The target is a response regulator receiver domain from Gulbenkiania, a type of domain used in bacterial two-component signalling.

Target sequence: MSGWSGDGNTGMREEHTLRGASILVVDDDLDILELHKSVLEMEGYAVHTAASGSRALQVLDDIETPDLILLDFRMYDMTGVDFLARLEAEHPQLLDQTPVVFLTGMDSVPPSRAAGFIRKLTDLDRFIELVHEYASRRH

Starting binder, a 67-residue minibinder: SEEERALRNIRILMGHLEFFSRRLERAIERGAPPEEIEELATVVRSLIRLGARKIQEAIEQKRRAAQ

A model of the two together, with the target as the first chain:
Amino acid sequence: MSGWSGDGNTGMREEHTLRGASILVVDDDLDILELHKSVLEMEGYAVHTAASGSRALQVLDDIETPDLILLDFRMYDMTGVDFLARLEAEHPQLLDQTPVVFLTGMDSVPPSRAAGFIRKLTDLDRFIELVHEYASRRH
Amino acid sequence: SEEERALRNIRILMGHLEFFSRRLERAIERGAPPEEIEELATVVRSLIRLGARKIQEAIEQKRRAAQ
């Protein structure tokens, strides 16, 4: 039984919407990369892609800071932890602004500054739900 | 236009469905681990569901236009 009390039913307040929010998707499996790009674009996101960790770091030099990074944990050229270390060195403010979420085939990932993880090749409706949660204010 | 976008989305989903269905078939033929087969099957099932949803949306748009 869930309990709630003191609903924050205050007056309406205009907040920025996440319409057109941008996502960088990084995955060295090109078929999965294109699948995720397609379904997220259908949801209204602006999607950038990279097929390796090294390419993703280059892309980040060339685009405005994305609202979310989805990152394959085990890429051919580096792991997700390696990527975060490179990101901290090369883009020190980014992790303060942009959640990084791992895509993994396992039930857990090592501790890191990532915001969380999503099971790779999960149900696409579930994938979309989780992406919405991470791209927004985590409600 | 909205109609062109809807048709494009359906075409894209059907392409992914064809591709991942073939990937699933190859995994079964090669005796891939049950976990891999289940993961691919989950993707295929959700692509079918998403495609059906987009098709239904396109049908509803046509009905409203025809009154």

The site spans a target helix running from Asp31 to Glu43, the nearby Asp29, and the stretch from Lys120 to Asp125. Every structure and outcome here reflects a prediction model's view of the interface, not a laboratory measurement.

Each mutant is compared with the parent sequence, the best design so far. Changes are always in the binder, and the residues they contact are the target's.

## Mutant 1: His16Leu

Problem. His16, in the binder's first helix, touches Glu34, Leu35 and Ser38 and hydrogen-bonds to Ser38. How does His16Leu compare with the parent sequence in predicted affinity?

Solution. It falls far short and is dropped. Leucine keeps only Leu35. New contacts elsewhere, including a salt bridge from binder Lys54 to Glu43, do not compensate, suggesting that histidine's shape and hydrogen bond suit this partly polar spot.

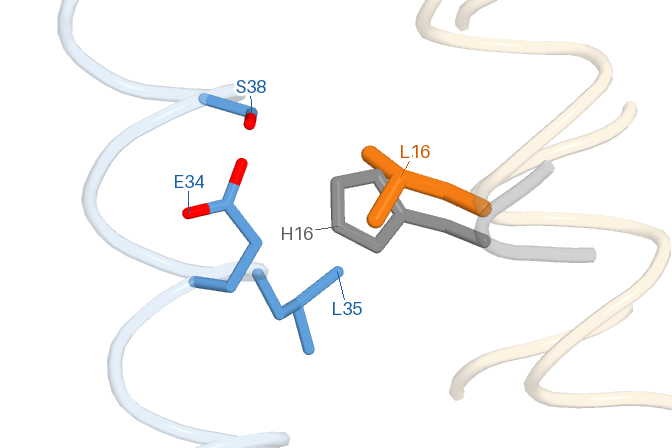
His16Leu beside Glu34, Leu35 and Ser38, with the old side chain gray, the new one orange and target residues blue. The close-ups each come from a single predicted structure, whose polar contacts are dashed; the description keeps to bonds found in a majority of the models.

## Mutant 2: Leu50Glu

Problem. Leu50, in the second helix, rests against Leu124. Does Leu50Glu favour or disfavour predicted binding?

Solution. It strongly disfavours it and is discarded. The binder adopts a different pose, with Glu50 close to the like-charged Asp31. Putting a charge into a hydrophobic contact probably destabilizes the original arrangement.

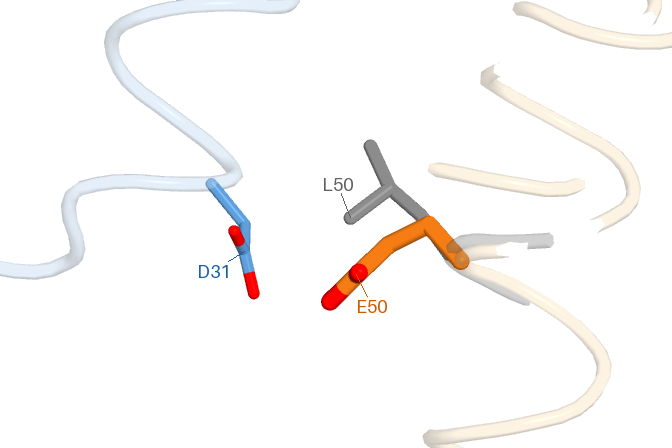
Leu50Glu near Asp31, with the old binder laid onto the new pose.

## Mutant 3: Phe20Gln

Problem. Phe20, in the first helix, covers Asp31, Ile32 and Leu35. Does Phe20Gln improve predicted binding?

Solution. No, it makes it worse, and Phe20 stays. Glutamine only grazes Ile32, and binder Arg23 loses its salt bridge to Asp31. The ring likely provides hydrophobic cover that a flexible amide cannot.

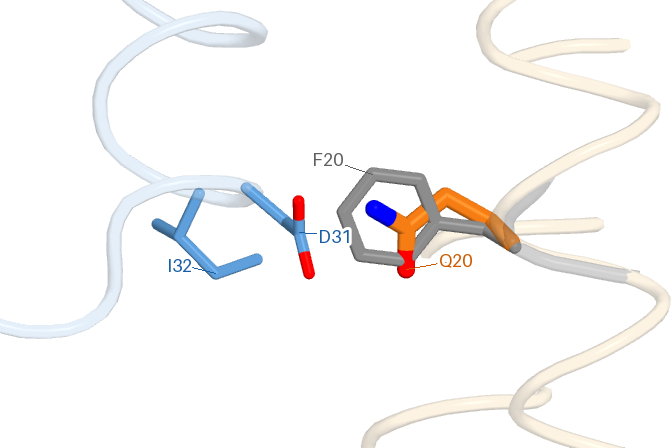
Phe20Gln near Asp31 and Ile32, with the old binder superimposed on the new pose.

## Mutant 4: Ser46Gly

Problem. Ser46, in the second helix, touches Asp123 and Leu124 and hydrogen-bonds to the Leu124 backbone. How does Ser46Gly compare in predicted affinity?

Solution. It outperforms the parent sequence and replaces it. Glycine merely brushes Leu124, and neighbouring contacts rearrange. Binder Glu39 gains Lys120, Thr42 moves from Asp123 to Leu121, and Leu50 gains Val39, while Val43 loses Leu121 and Arg49 loses Asp125. Removing the side chain may let the helix settle better against the target.

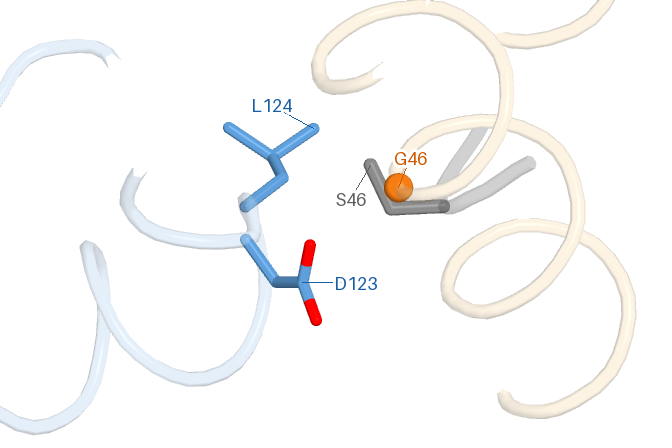
Ser46Gly beside Asp123 and Leu124.

## Mutant 5: Glu39Phe

Problem. Glu39, in the second helix, lies against Lys120 and Leu121. What does Glu39Phe do to predicted binding?

Solution. It favours binding and is carried forward. Phenylalanine contacts Ile32 and Lys120, while binder Glu38 takes up Leu121. A nonpolar side chain plausibly suits Ile32 and the hydrocarbon stem of Lys120 better than a carboxylate does.

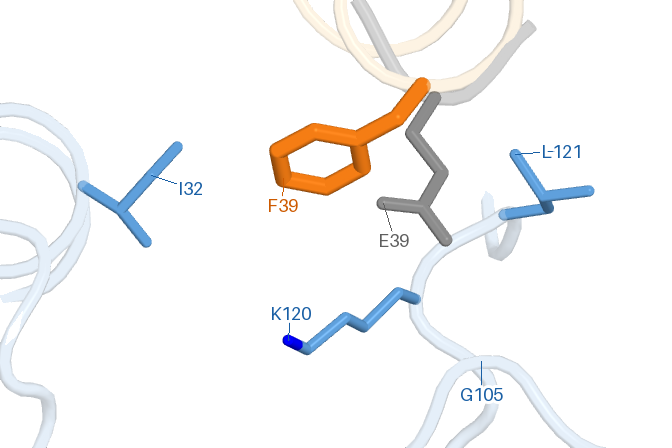
Glu39Phe among Ile32, Gly105, Lys120 and Leu121.

## Mutant 6: Phe19Lys

Problem. Phe19, in the first helix, leans on Asp31. Does Phe19Lys improve predicted binding?

Solution. Yes, and it joins the parent sequence. Lysine keeps that contact and forms salt bridges with Asp31 and Glu34, while binder Arg23 also nestles against Asp31. Charge complementarity on this acidic patch is the likely reason.

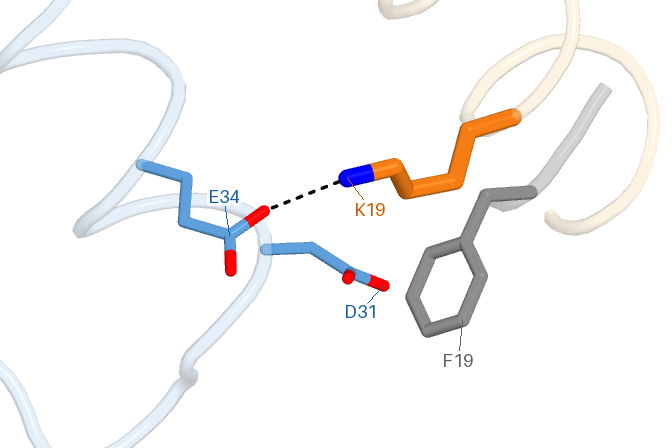
Phe19Lys beside Asp31 and Glu34.

## Mutant 7: Val43Trp

Problem. Val43, in the second helix, only skims Ile32 and Leu35. How does Val43Trp compare in predicted affinity?

Solution. It falls short, so valine remains. Tryptophan reaches Leu35, His36 and Leu124, but added contact need not mean a better fit. Its bulk may crowd the interface.

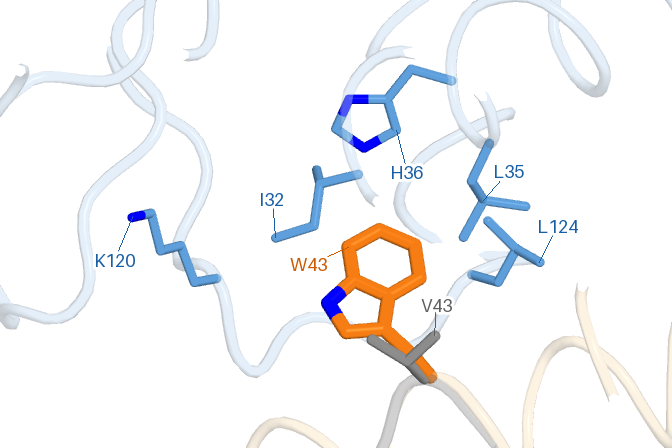
Val43Trp among Ile32, Leu35, His36, Lys120 and Leu124.

## Mutant 8: Arg53Lys

Problem. Arg53, in the second helix, forms a salt bridge with Asp125. Does Arg53Lys favour or disfavour predicted binding?

Solution. It does neither and is not adopted. Lysine retains the charge but finds no lasting partner, so this bridge apparently contributes little.

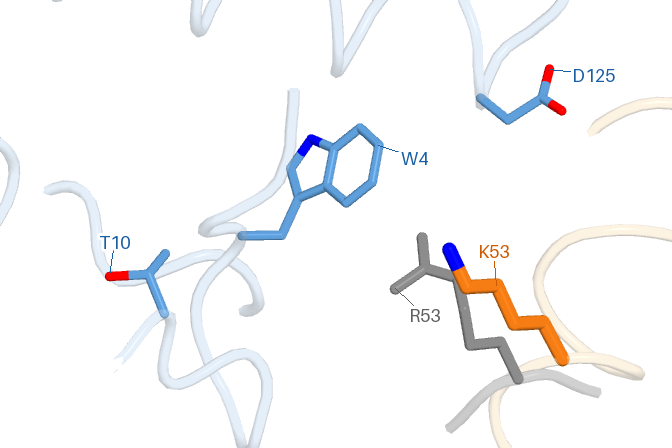
Arg53Lys with Trp4, Thr10 and Asp125.

## Mutant 9: Glu57Met

Problem. Glu57, further along the second helix, has no stable contact with the target. Does Glu57Met improve predicted binding?

Solution. No, it is roughly neutral, and Glu57 stays. Methionine also fails to engage, presumably because the position lies outside the interface.

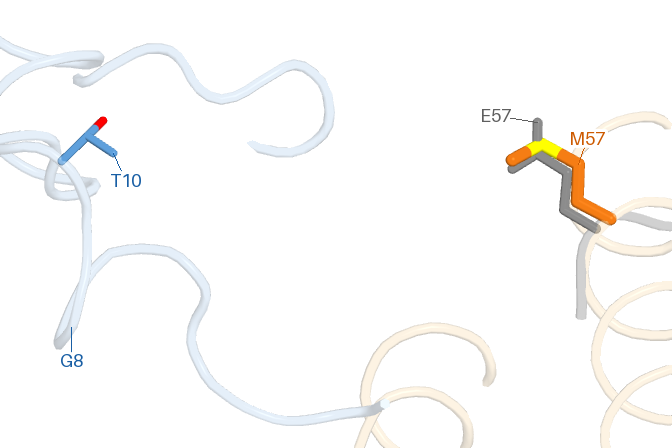
Glu57Met with Gly8 and Thr10.

## Mutant 10: Leu47Ile

Problem. Leu47, in the second helix, sits against Leu35 and Leu124. How does Leu47Ile compare in predicted affinity?

Solution. It closely matches the parent sequence, which stands. Isoleucine loses Leu124 but keeps Leu35, and its similar size and hydrophobicity seem sufficient.

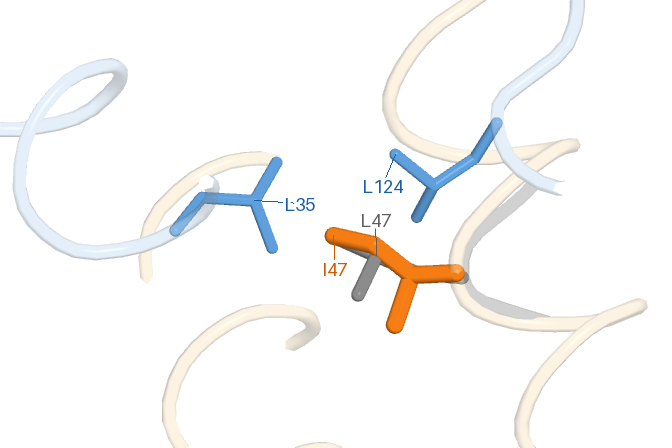
Leu47Ile beside Leu35 and Leu124.

## Mutant 11: Arg64His

Problem. Arg64, near the binder's C-terminus, has no regular partner on the target. Does Arg64His help or hinder predicted binding?

Solution. It does neither and is set aside. Histidine is likewise unengaged, so there is probably little to gain or lose.

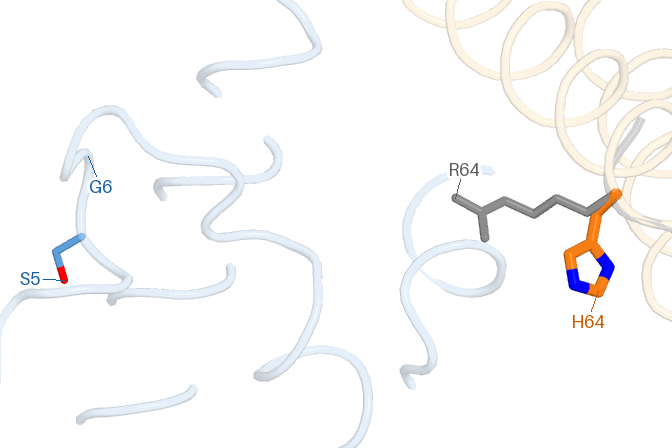
Arg64His with Ser5 and Gly6.

## Mutant 12: Leu13Ile

Problem. Leu13, in the first helix, touches Met42. Does Leu13Ile improve predicted binding?

Solution. No, it makes little difference, and leucine stays. Isoleucine preserves the Met42 contact, as might be expected of so similar a side chain.

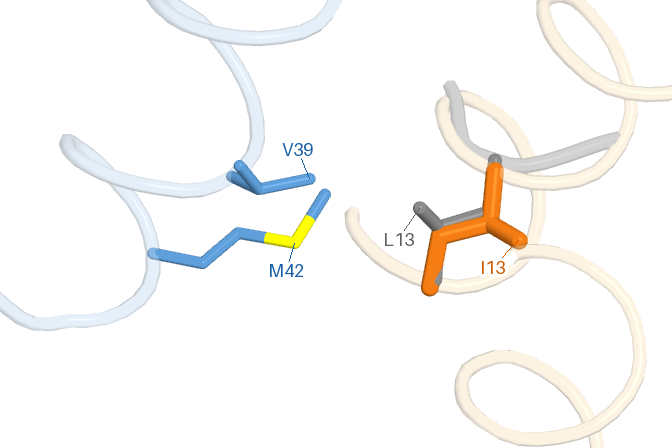
Leu13Ile near Val39 and Met42.

## Mutant 13: Leu13Pro

Problem. The same Leu13, lying against Met42, now becomes proline. How does Leu13Pro compare in predicted affinity?

Solution. It roughly matches the parent sequence and is not kept. Proline loses Met42, which binder Lys54 picks up, while binder His16 and Leu50 loosen against Ser38 and Val39 respectively. Position 13 seems dispensable, though the contacts do not explain why a helix-breaking residue is tolerated.

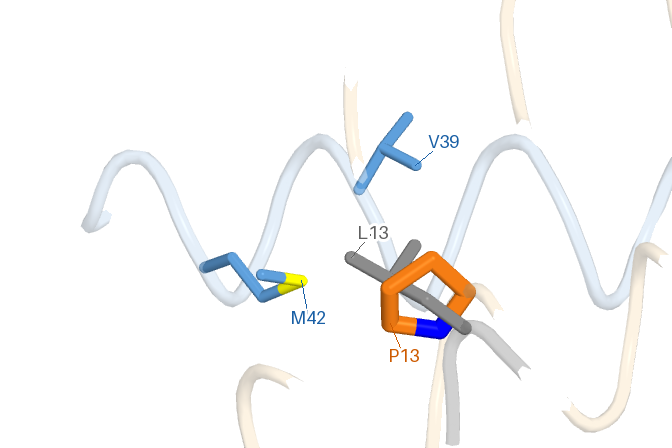
Leu13Pro near Val39 and Met42.

## Mutant 14: Phe39Val

Problem. Phe39, in the second helix, contacts Ile32 and Lys120. Does Phe39Val favour or disfavour predicted binding?

Solution. It does neither, so Phe39 remains. Valine keeps only Lys120, and binder Glu38 loses Leu121. The earlier gain here may therefore owe more to replacing glutamate with something nonpolar than to the ring reaching Ile32.

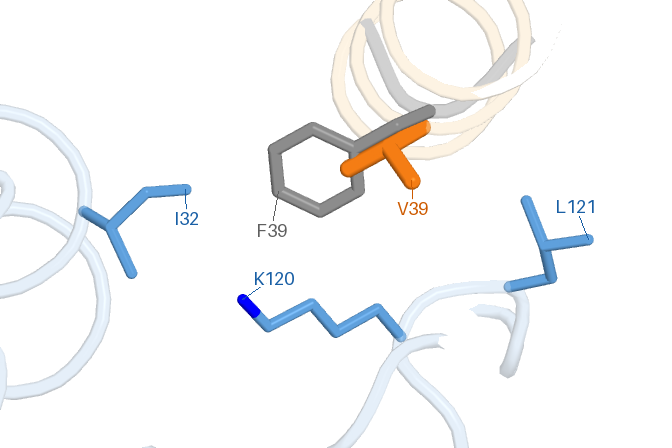
Phe39Val among Ile32, Lys120 and Leu121.

## Mutant 15: Leu47Lys

Problem. Leu47 spans Leu35 and Leu124 from the second helix. Does Leu47Lys improve predicted binding?

Solution. No, it makes it far worse and is rejected. Lysine keeps only Leu35, just as the tolerated isoleucine does. The penalty thus probably comes from placing an unpaired charge in hydrophobic surroundings.

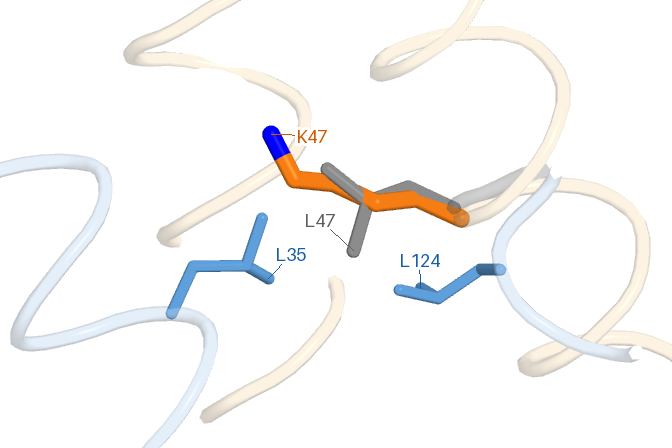
Leu47Lys beside Leu35 and Leu124.

## Mutant 16: Glu2Asp

Problem. Glu2, at the start of the first helix, makes no persistent contact with the target. How does Glu2Asp compare in predicted affinity?

Solution. It comes out about level, and Glu2 stays. Aspartate keeps the charge and also has no partner, which likely explains the indifference.

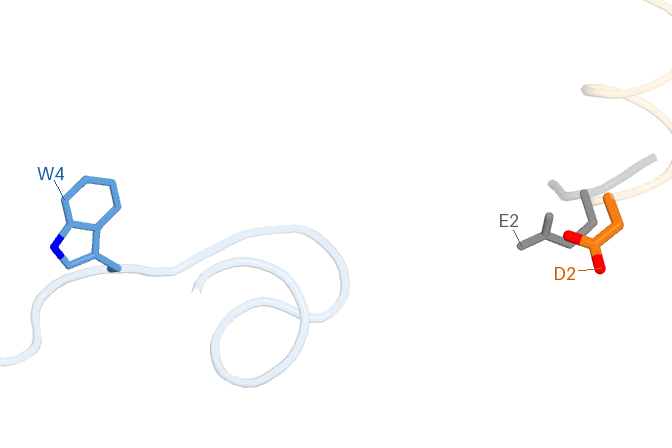
Glu2Asp with Trp4.

## What the target wants

The best design combines Ser46Gly, Glu39Phe and Phe19Lys. It is predicted to bind far better than the starting binder, with a confidently modelled interface.

Final sequence: SEEERALRNIRILMGHLEKFSRRLERAIERGAPPEEIEFLATVVRGLIRLGARKIQEAIEQKRRAAQ

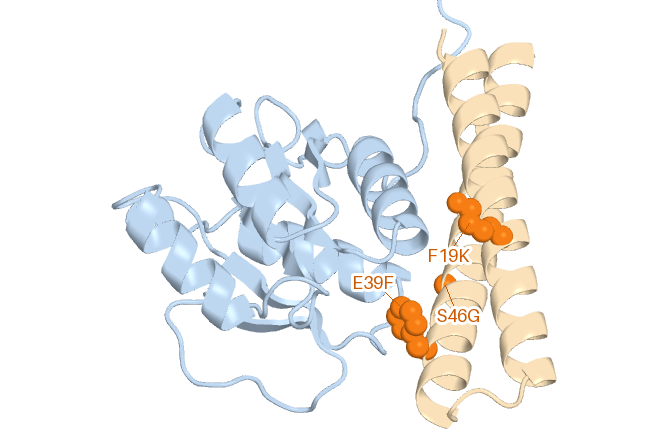
The final complex, with the target pale blue, the binder pale orange and side chains that differ from the start as orange spheres.

The predictions favour a hydrophobic centre. Binder Phe20 covers target Ile32 and Leu35, leucine or isoleucine at binder position 47 meets Leu35, and binder Leu50 rests on target Val39. Beside them, binder His16 supplies a hydrogen bond to target Ser38. The acidic patch of target Asp29, Asp31 and Glu34 suits positive side chains, here Lys19 and Arg23.

On the binder's second helix, the predictions prefer glycine to serine at 46, valine to tryptophan at 43, and a nonpolar residue at 39. Binder positions 2, 13, 53, 57 and 64 tolerate the changes tried. The largest predicted losses, and the changes most worth avoiding, come from putting a charge at 47 or 50 or replacing His16 with leucine. A polar side chain at 20 and extra bulk at 43 are also disfavoured.